The surface this binder covers is made of a stretch of β-strand, the loop leading into it and a neighbouring helix, with a further loop at the edge. Much of it is hydrophobic, with polar side chains and backbone groups in between. It belongs to the UPF0213 protein SAMN05421784_10485 from Enterobacterales, and the binder is a nanobody of 113 residues. Every structure and every change in binding described here is a computer's prediction, not an experimental observation.

The target sequence is: MNIKESNWYIYLIRTQSGSLYTGITTDISRRLMQHASGKGAKALRGKGPLILVYQSLVKDRETALKVEYRIKKLSKRQKERLIMLQPLCITTYLVTFGLSEKFLTQSVNP

The starting nanobody is: QVQLVESGGGLVQPGRSLRLSCAASGYTISGRIAAWYRQAPGKQRELVASIYRGDSTAYADSVKGRFTISRDNGKNTVYLQMNSLKPEDTAVYYCNVGALNYWGQGTQVTVSS

Computed backbone of the complex, before any changes:
């Protein structure tokens, strides 16, 4: 029996070149340190300094994986908008983002 | 124009304290990710402490229990309280607000007998 729930986070990192990396972790500080030392994701090696530009708590690992997948499919512009807006809850943002996009694409309001 | 200005560094003896400030202008830090990094000569710039939405903080293992990140939304300023300073804390300290993609000039902290 697990007495404590693990906290899961979604996060985005900006590299020196301005590219964006999406990841999930239970410990932002540890993971960012791993990336900075070259012990983390291969894609981030040599790309420092790395800047944590977004994080959001998610309820569990399964949610984190789903959110990570959704964010990785966003365009660079959509990721930059997410970063600019800094939503408190990423899952709420992704739901309302989809609804907002539907209203904009319909473009007809009474 | 967005501007970040770090201050509060200096030369201090081991065991003493310093408080670093990072004043932001042209950008509101309330509800944003902010962090302190440091870089010693010949070493990589490393994360020291971060703060998100006022509640979440994270610290490098080497500074846990000694350093505290905080912010004052009224002054639009991020702080790093550094207690029990050690010679290995000697570095240039940089503030970063994560939604912005740039660094200030930094502030030098030197801990020496």
């Amino acid at each position: 029996m697990n007495i404590k729930e693990s906290n899961w986070y979604i996060y985005l990192i900006r590299t020196q070149s301005g590219s964006l990396y999406t990841g999930i972790t239970t410990d932002i500080s540890r993971r960012l340190m791993q990336h900075a030392s070259g012990k983390g994701a291969k894609a981030l090696r040599g790309k420092g300094p790395l800047i944590l530009v977004y994080q959001s708590l998610v309820k569990d690992r399964e949610t984190a994986l789903k959110v990570e997948y959704r964010i990785k499919k966003l365009s660079k512009r959509q990721k930059e908008r997410l970063i600019m807006l800094q939503p408190l809850c990423i899952t709420t943002y992704l739901v309302t983002f989809g609804l907002s996009e539907k209203f904009l694409t319909q473009s007809v309001n009474p | 124009q967005v501007q970040l200005v770090e201050s509060g560094g200096g030369l201090v003896q081991p065991g003493r304290s310093l408080r670093l400030s990072c004043a932001a202008s042209g950008y509101t830090i309330s509800g944003r990710i902010a962090a302190w990094y440091r870089q010693a000569p010949g070493k990589q710039r490393e994360l020291v402490a971060s703060i998100y939405r006022g509640d979440s903080t994270a610290y490098a293992d080497s500074v846990k229990g000694r350093f505290t990140i905080s912010r004052d939304n009224g002054k639009n300023t991020v702080y790093l309280q550094m207690n029990s300073l050690k010679p290995e804390d000697t570095a240039v300290y940089y503030c970063n607000v994560g939604a912005l993609n740039y660094w200030g000039q930094g502030t030098q902290v030197t801990v020496s007998s």

Residues are numbered sequentially along each chain, not by an antibody scheme. At the start, the binder's Ile33, in CDR1, lies against target Leu52, Tyr54 and Gln55. From CDR2, Tyr52 meets target Gln55 and Ala58 meets target Ser29. From CDR3, Asn96 rests on target Ile51 and Asn101 on target Arg14. The framework takes part too: Tyr37 hydrogen-bonds to the backbone of target Leu50, Leu47 covers target Leu32 and Met33, and Trp103 sits on target Pro49 and Ile51.

Replacements are always made in the binder. Each design is compared with the baseline, the best design up to that point, which for now is the starting nanobody.

We begin with Arg53Ser in CDR2 and Gly98Met in CDR3, and predicted binding is reduced. In the baseline, Arg53 grazes the target loop from Gln86 to Leu88, while Gly98 lies lightly along the strand from Ile51 to Val53. The variant has no reliable docked position. A methionine may need more room than the strand allows, but we cannot separate that from the loss of the arginine.

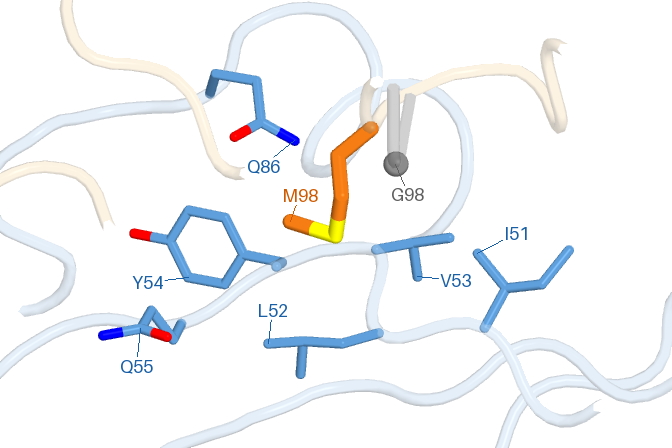
Gly98Met beside target Ile51 to Gln55 and Gln86, with the old side chain in gray, the new one in orange and target residues in blue. Throughout, dashed lines are the polar contacts of just the one model drawn; some don't hold up in repeat predictions, and the text doesn't count them.

Arg32Leu with Ile33Gly, both in CDR1, scores below the baseline. Arg32 only brushes target Gln86, whereas Ile33 is seated on target Leu52, Tyr54 and Gln55. Glycine has no side chain to fill that space and makes the loop more flexible, which could explain why no convincing complex emerges, although the two replacements are not separated here.

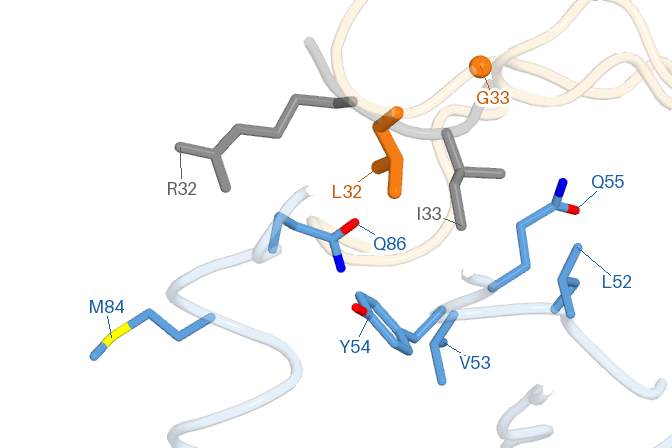
Ile33Gly and Arg32Leu near target Leu52 to Gln55, Met84 and Gln86.

Asn101Leu, in CDR3, is predicted to diminish binding. The asparagine rests against target Arg14, and with leucine the binder's placement becomes uncertain. The two side chains are similar in size, so the polar amide may be the better neighbour for that charged group.

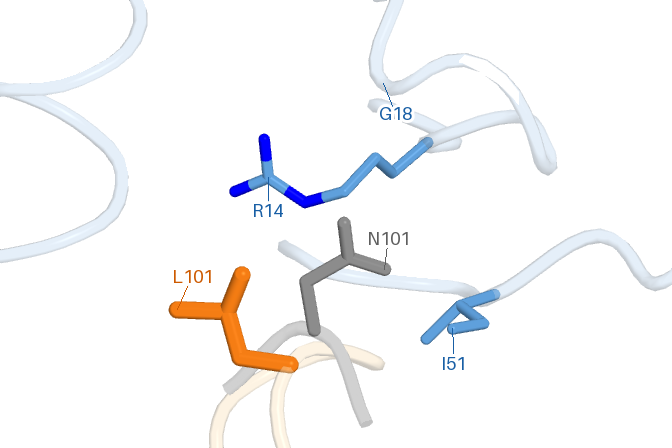
Asn101Leu, laid onto the baseline pose, with target Arg14, Gly18 and Ile51.

With Ile33Arg, predicted affinity decreases. The compact isoleucine that lies on target Leu52, Tyr54 and Gln55 gives way to a long, charged side chain, and no dependable pose remains. Burying a charge is costly, and this partly hydrophobic patch probably cannot repay the cost.

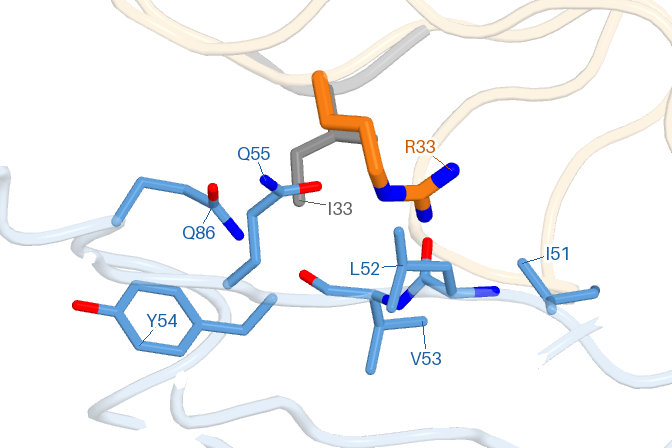
Ile33Arg, laid onto the baseline pose, with target Ile51 to Gln55 and Gln86.

Next come Arg53Val and Asn96Phe, and the design scores below the baseline. Valine gives up the arginine's reach toward the target's Gln86 loop, and phenylalanine puts a large ring where a small amide meets target Ile51. The binder finds no clear seat, and either replacement could be responsible.

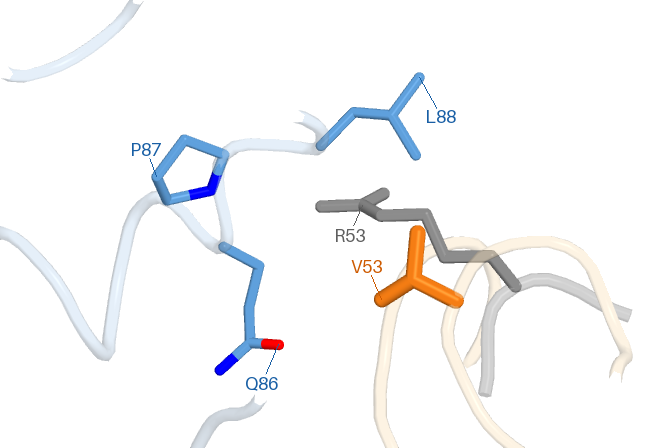
Arg53Val, laid onto the baseline pose, with target Gln86, Pro87 and Leu88.

For Gly98Ile alone, predicted binding is reduced. The glycine skims target Ile51, Leu52 and Val53, a hydrophobic stretch that might seem to invite an isoleucine. Yet the variant cannot be placed with confidence. Perhaps there is no space for the side chain, or CDR3 needs a backbone shape that glycine adopts most easily.

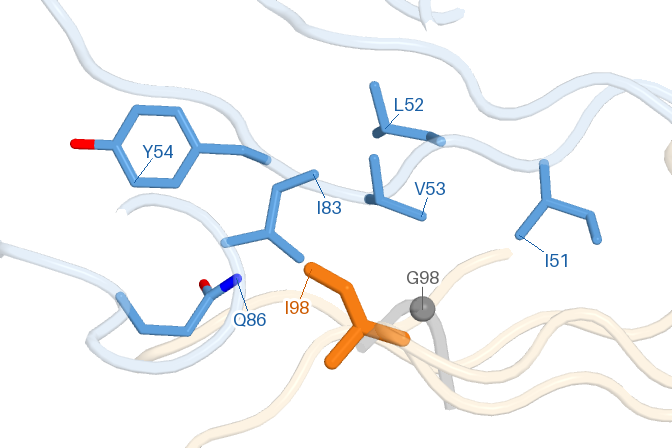
Gly98Ile with target Ile51 to Tyr54, Ile83 and Gln86.

Tyr52Val, in CDR2, is predicted to boost binding greatly. The tyrosine lies against target Gln55, whereas the valine packs against target Leu52, a good hydrophobic match. Next door, the binder's Arg53 now settles onto target Gln55 and hydrogen-bonds to it through the backbone. A reasonable reading is that removing the bulky ring lets CDR2 come closer to the strand, so the gain extends beyond the replaced residue. This design becomes the baseline, and Val52 is carried forward.

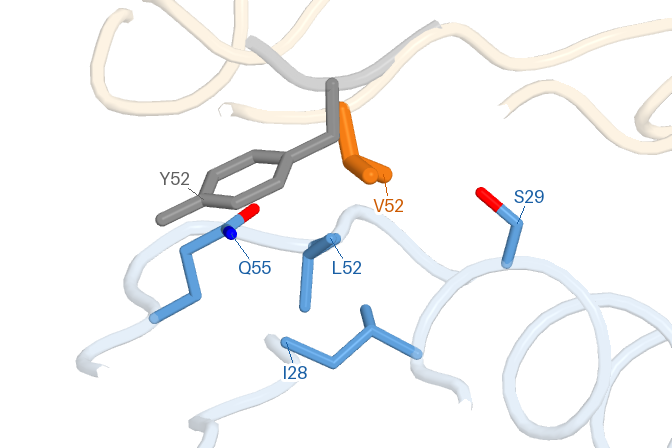
Tyr52Val, with the old binder laid onto the new pose, near target Ile28, Ser29, Leu52 and Gln55.

At the same position, Val52Lys scores far below the new baseline. Valine's contact with target Leu52 is a nonpolar one, and with lysine there is no trustworthy pose. Taking tyrosine, valine and lysine together, the site appears to suit a side chain that is both small and hydrophobic.

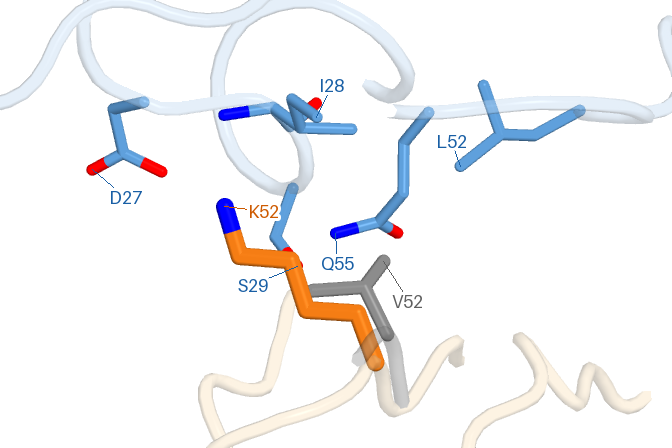
Val52Lys, laid onto the baseline pose, with target Asp27 to Ser29, Leu52 and Gln55.

When Arg32Asn is combined with Ser56Asn, in CDR2, predicted affinity decreases sharply. Binder position 32 keeps its glancing contact with target Gln86. Ser56 lies just within reach of target Ser29, while Asn56 holds no consistent contact. These small differences do not account for so large a drop.

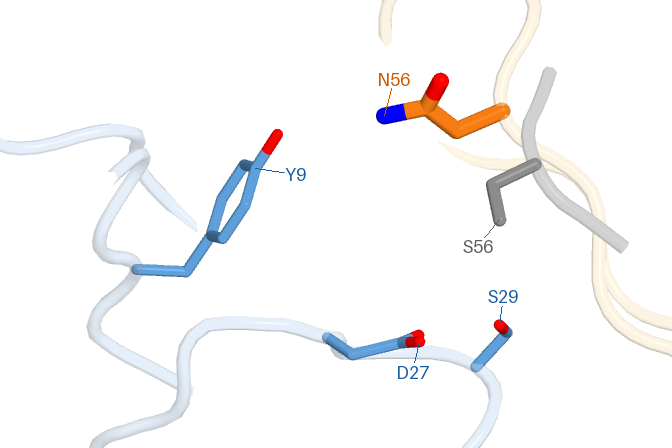
Ser56Asn with target Tyr9, Asp27 and Ser29.

Now Arg53Ser is tried by itself, and predicted binding is reduced. In this baseline, Arg53 both packs against target Gln55 and hydrogen-bonds with it, including to its backbone. Serine makes no lasting contact, and the binder shifts. Its Ile33 gains target Ile28 and a backbone hydrogen bond to target Gln55, but leaves target Tyr54. Its Tyr37 moves from target Pro49 to Ile51 and loses the bond to the Leu50 backbone. The arginine thus seems to help hold the whole nanobody in position.

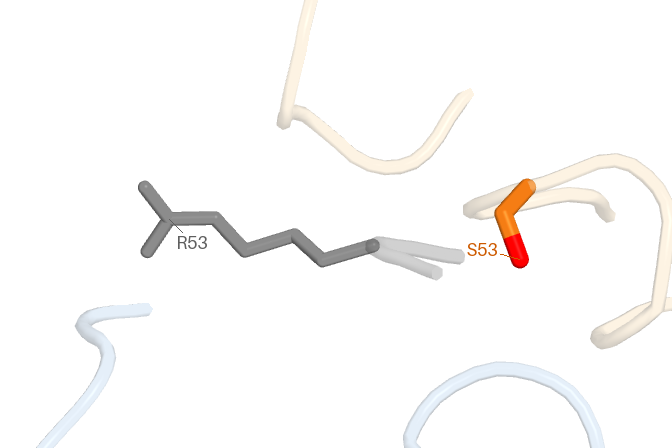
Arg53Ser, with the old binder laid onto the new pose and no target residue near enough to be drawn.

Arg53Ser together with Asn96Leu is predicted to diminish binding severely. Serine again loses the hold on target Gln55, while Leu96 rests on target Ile51 as the asparagine does. New contacts form, from binder Val52 to target Ile28, Ser56 to target Asp27 and Ala99 to target Val53, but the binder's Ile33 comes away from target Tyr54 and Gln55. The drop exceeds that for Arg53Ser alone, suggesting that leucine adds to the harm in this setting, despite its hydrophobic partner.

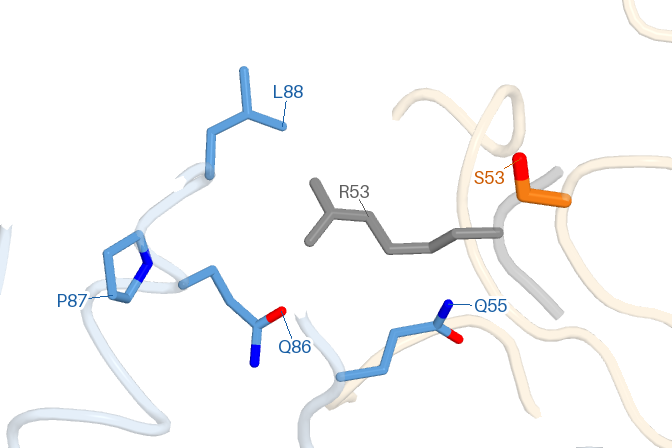
Arg53Ser with target Gln55 and Gln86 to Leu88.

The pair Arg32Tyr and Gly98Met scores far below the baseline. Both original residues touch the target only lightly, Arg32 at Gln86 and Gly98 along Ile51 to Val53, yet the variant has no settled binding mode. This fits the idea of a tight space at binder position 98, though the tyrosine may contribute.

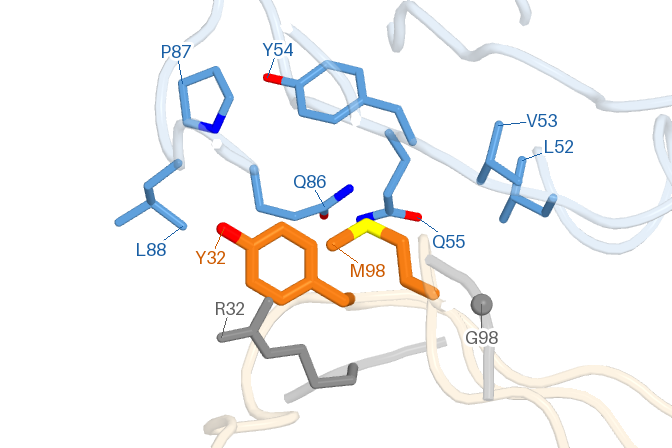
Gly98Met and Arg32Tyr with target Leu52 to Gln55 and Gln86 to Leu88.

With Asn101Arg, predicted affinity falls steeply. Asn101 now only grazes target Arg14, and once it is replaced the docking is uncertain. Repulsion between the two arginines is plausible. Since uncharged leucine also scores lower here, however, the asparagine may offer something more specific, such as support for the shape of CDR3.

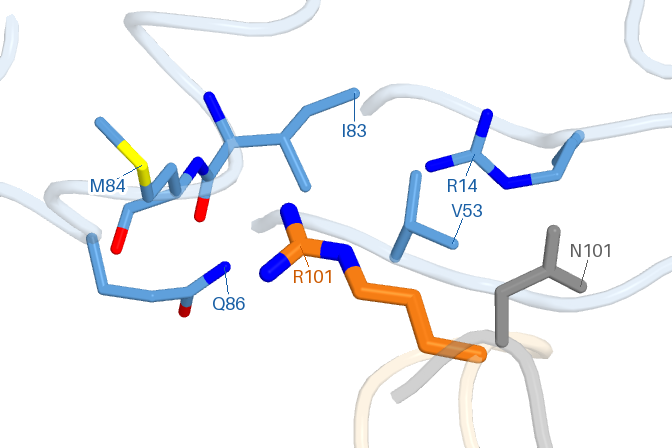
Asn101Arg, laid onto the baseline pose, with target Arg14, Val53, Ile83, Met84 and Gln86.

Gly98Asp and Asn101Asp go in together, and predicted binding is greatly reduced. In principle, Asp101 could turn the faint contact with target Arg14 into a salt bridge. But Asp98 would bring a charge to the hydrophobic Ile51 to Val53 stretch of the target. No credible pose results, so we cannot judge Asp101 on its own.

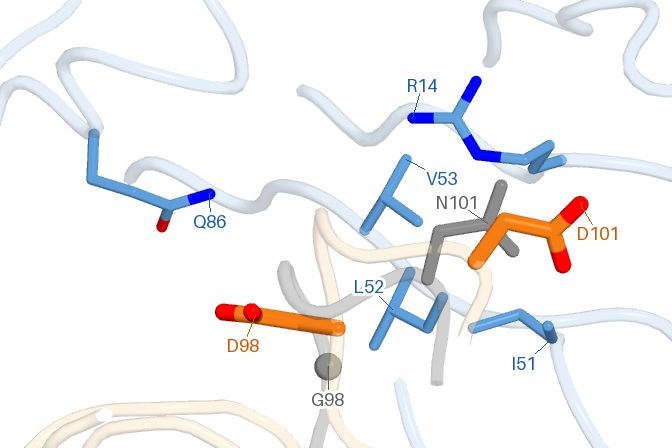
Gly98Asp and Asn101Asp with target Arg14, Ile51 to Val53 and Gln86.

Arg32Leu returns, this time with Ala58Ser in CDR2, and predicted binding is improved. Leu32 brushes target Gln86 as the arginine does, and Ser58 keeps the alanine's contacts with target Ser29 and Met33 on the helix. The contacts therefore do not explain the gain. A small hydroxyl may suit the polar edge of the helix, or CDR1 may benefit from shedding a charge, but neither replacement is isolated. Both join Val52 in the new baseline.

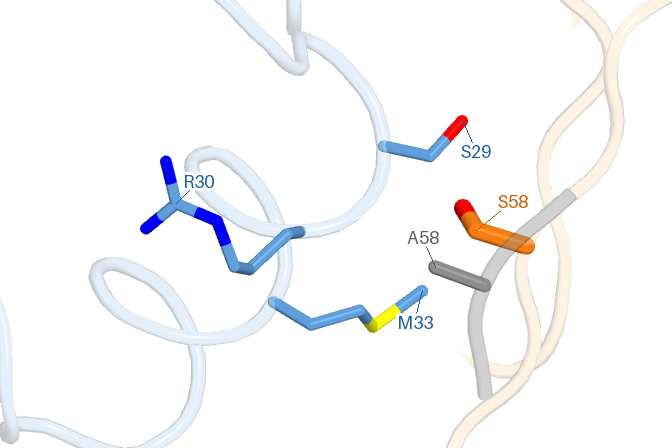
Ala58Ser with target Ser29, Arg30 and Met33.

From there, Leu32Phe scores far below the baseline. The ring packs against target Gln86 more fully than leucine does. Elsewhere, though, binder Arg53 stops packing on target Gln55, and binder Ser56 loses a hydrogen bond to target Ser29. Added bulk at the rim appears to pull CDR2 out of place, costing more than the local contact is worth.

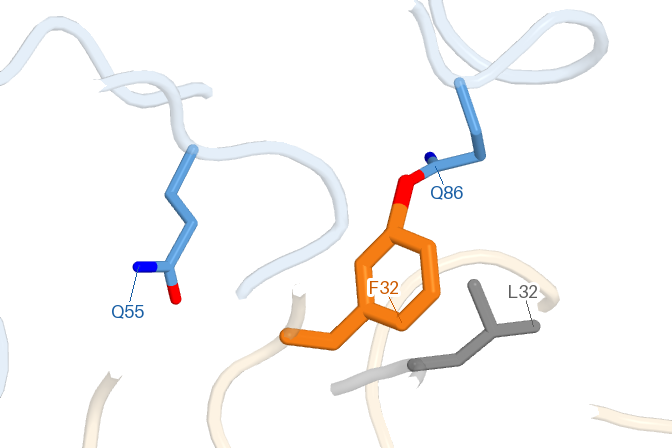
Leu32Phe with target Gln55 and Gln86.

For Gly98Tyr with Asn101Thr, predicted affinity decreases markedly. Gly98 lies close to target Ile51, Leu52, Val53 and, in this baseline, Ile83, while Asn101 just reaches target Arg14. The variant yields no well-defined complex. An aromatic ring could easily crowd the space by the strand, although threonine's share is unknown.

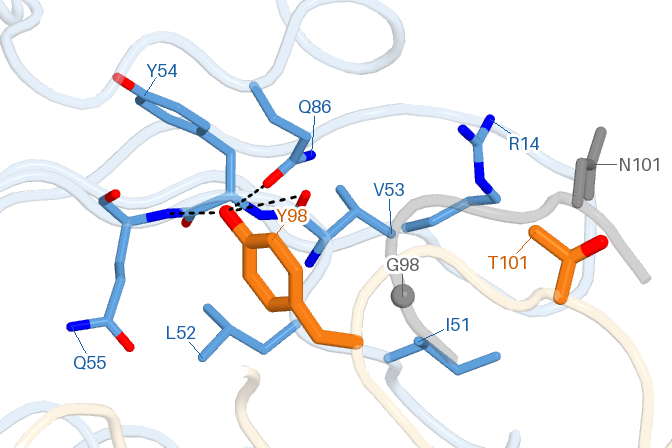
Gly98Tyr and Asn101Thr with target Arg14, Ile51 to Gln55 and Gln86.

Leu32Met with Gly98Lys is predicted to diminish binding substantially. Methionine is a fairly conservative change beside target Gln86, whereas lysine brings length and charge to the nonpolar surface formed by target Ile51 to Val53 and Ile83. Again the binder cannot be reliably placed. Lysine is the likelier cause, but this pair does not prove it.

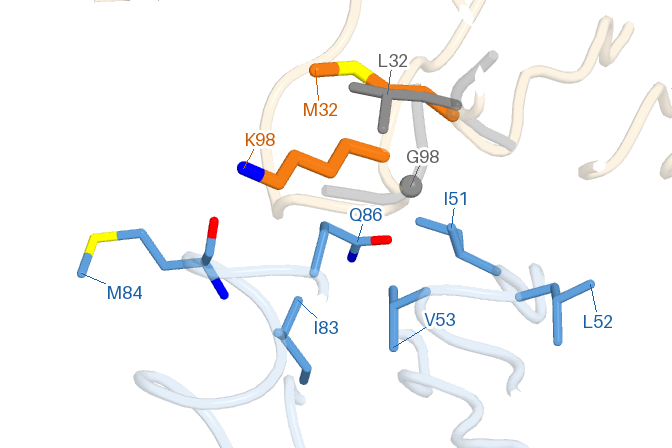
Gly98Lys and Leu32Met, laid onto the baseline pose, with target Ile51 to Val53, Ile83, Met84 and Gln86.

The best design overall carries Arg32Leu, Tyr52Val and Ala58Ser. Its predicted binding is greatly improved over the start, and its modelled interface is of moderate confidence.

Its sequence is: QVQLVESGGGLVQPGRSLRLSCAASGYTISGLIAAWYRQAPGKQRELVASIVRGDSTSYADSVKGRFTISRDNGKNTVYLQMNSLKPEDTAVYYCNVGALNYWGQGTQVTVSS

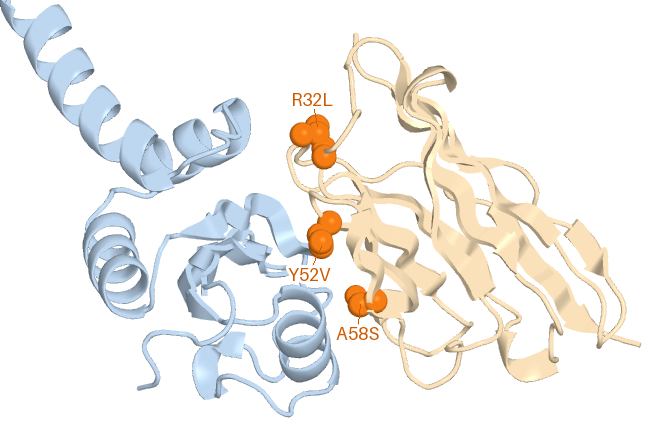
The whole final complex, with the target in pale blue, the binder in pale orange and the side chains that differ from the start as orange spheres.

So what does this target want from a binder? Along its strand, the predictions favor compact hydrophobic side chains: isoleucine at binder position 33, against target Leu52, Tyr54 and Gln55, and valine at position 52, which ends up against target Gln55. They favor a long polar neighbour in Arg53, which finally packs on target Gln55 and hydrogen-bonds to target Gln86. Facing the helix, the preferred design has small serines at 56 and 58, the first bonded to target Ser29 and the second resting on target Ser29 and Met33.

The framework supplies much of the remaining interface, though none of it was varied. Binder Leu47 covers target Leu32, Met33 and Ala36, Tyr37 and Arg45 meet target Pro49, Tyr37 also bonds to the Leu50 backbone, and Trp103 lies on target Ile51. In CDR3, where Ala99 meets target Gln86, the predictions favor keeping Gly98, Asn101 and, on less direct evidence, Asn96.

They disfavor a positive charge at binder positions 33, 52 and 101, aromatic bulk at 32 and 52, shortening Arg53, and every side chain tried at 98. Above all, they favor residues that let the loops sit close to the strand, even where something larger seems to promise more contact.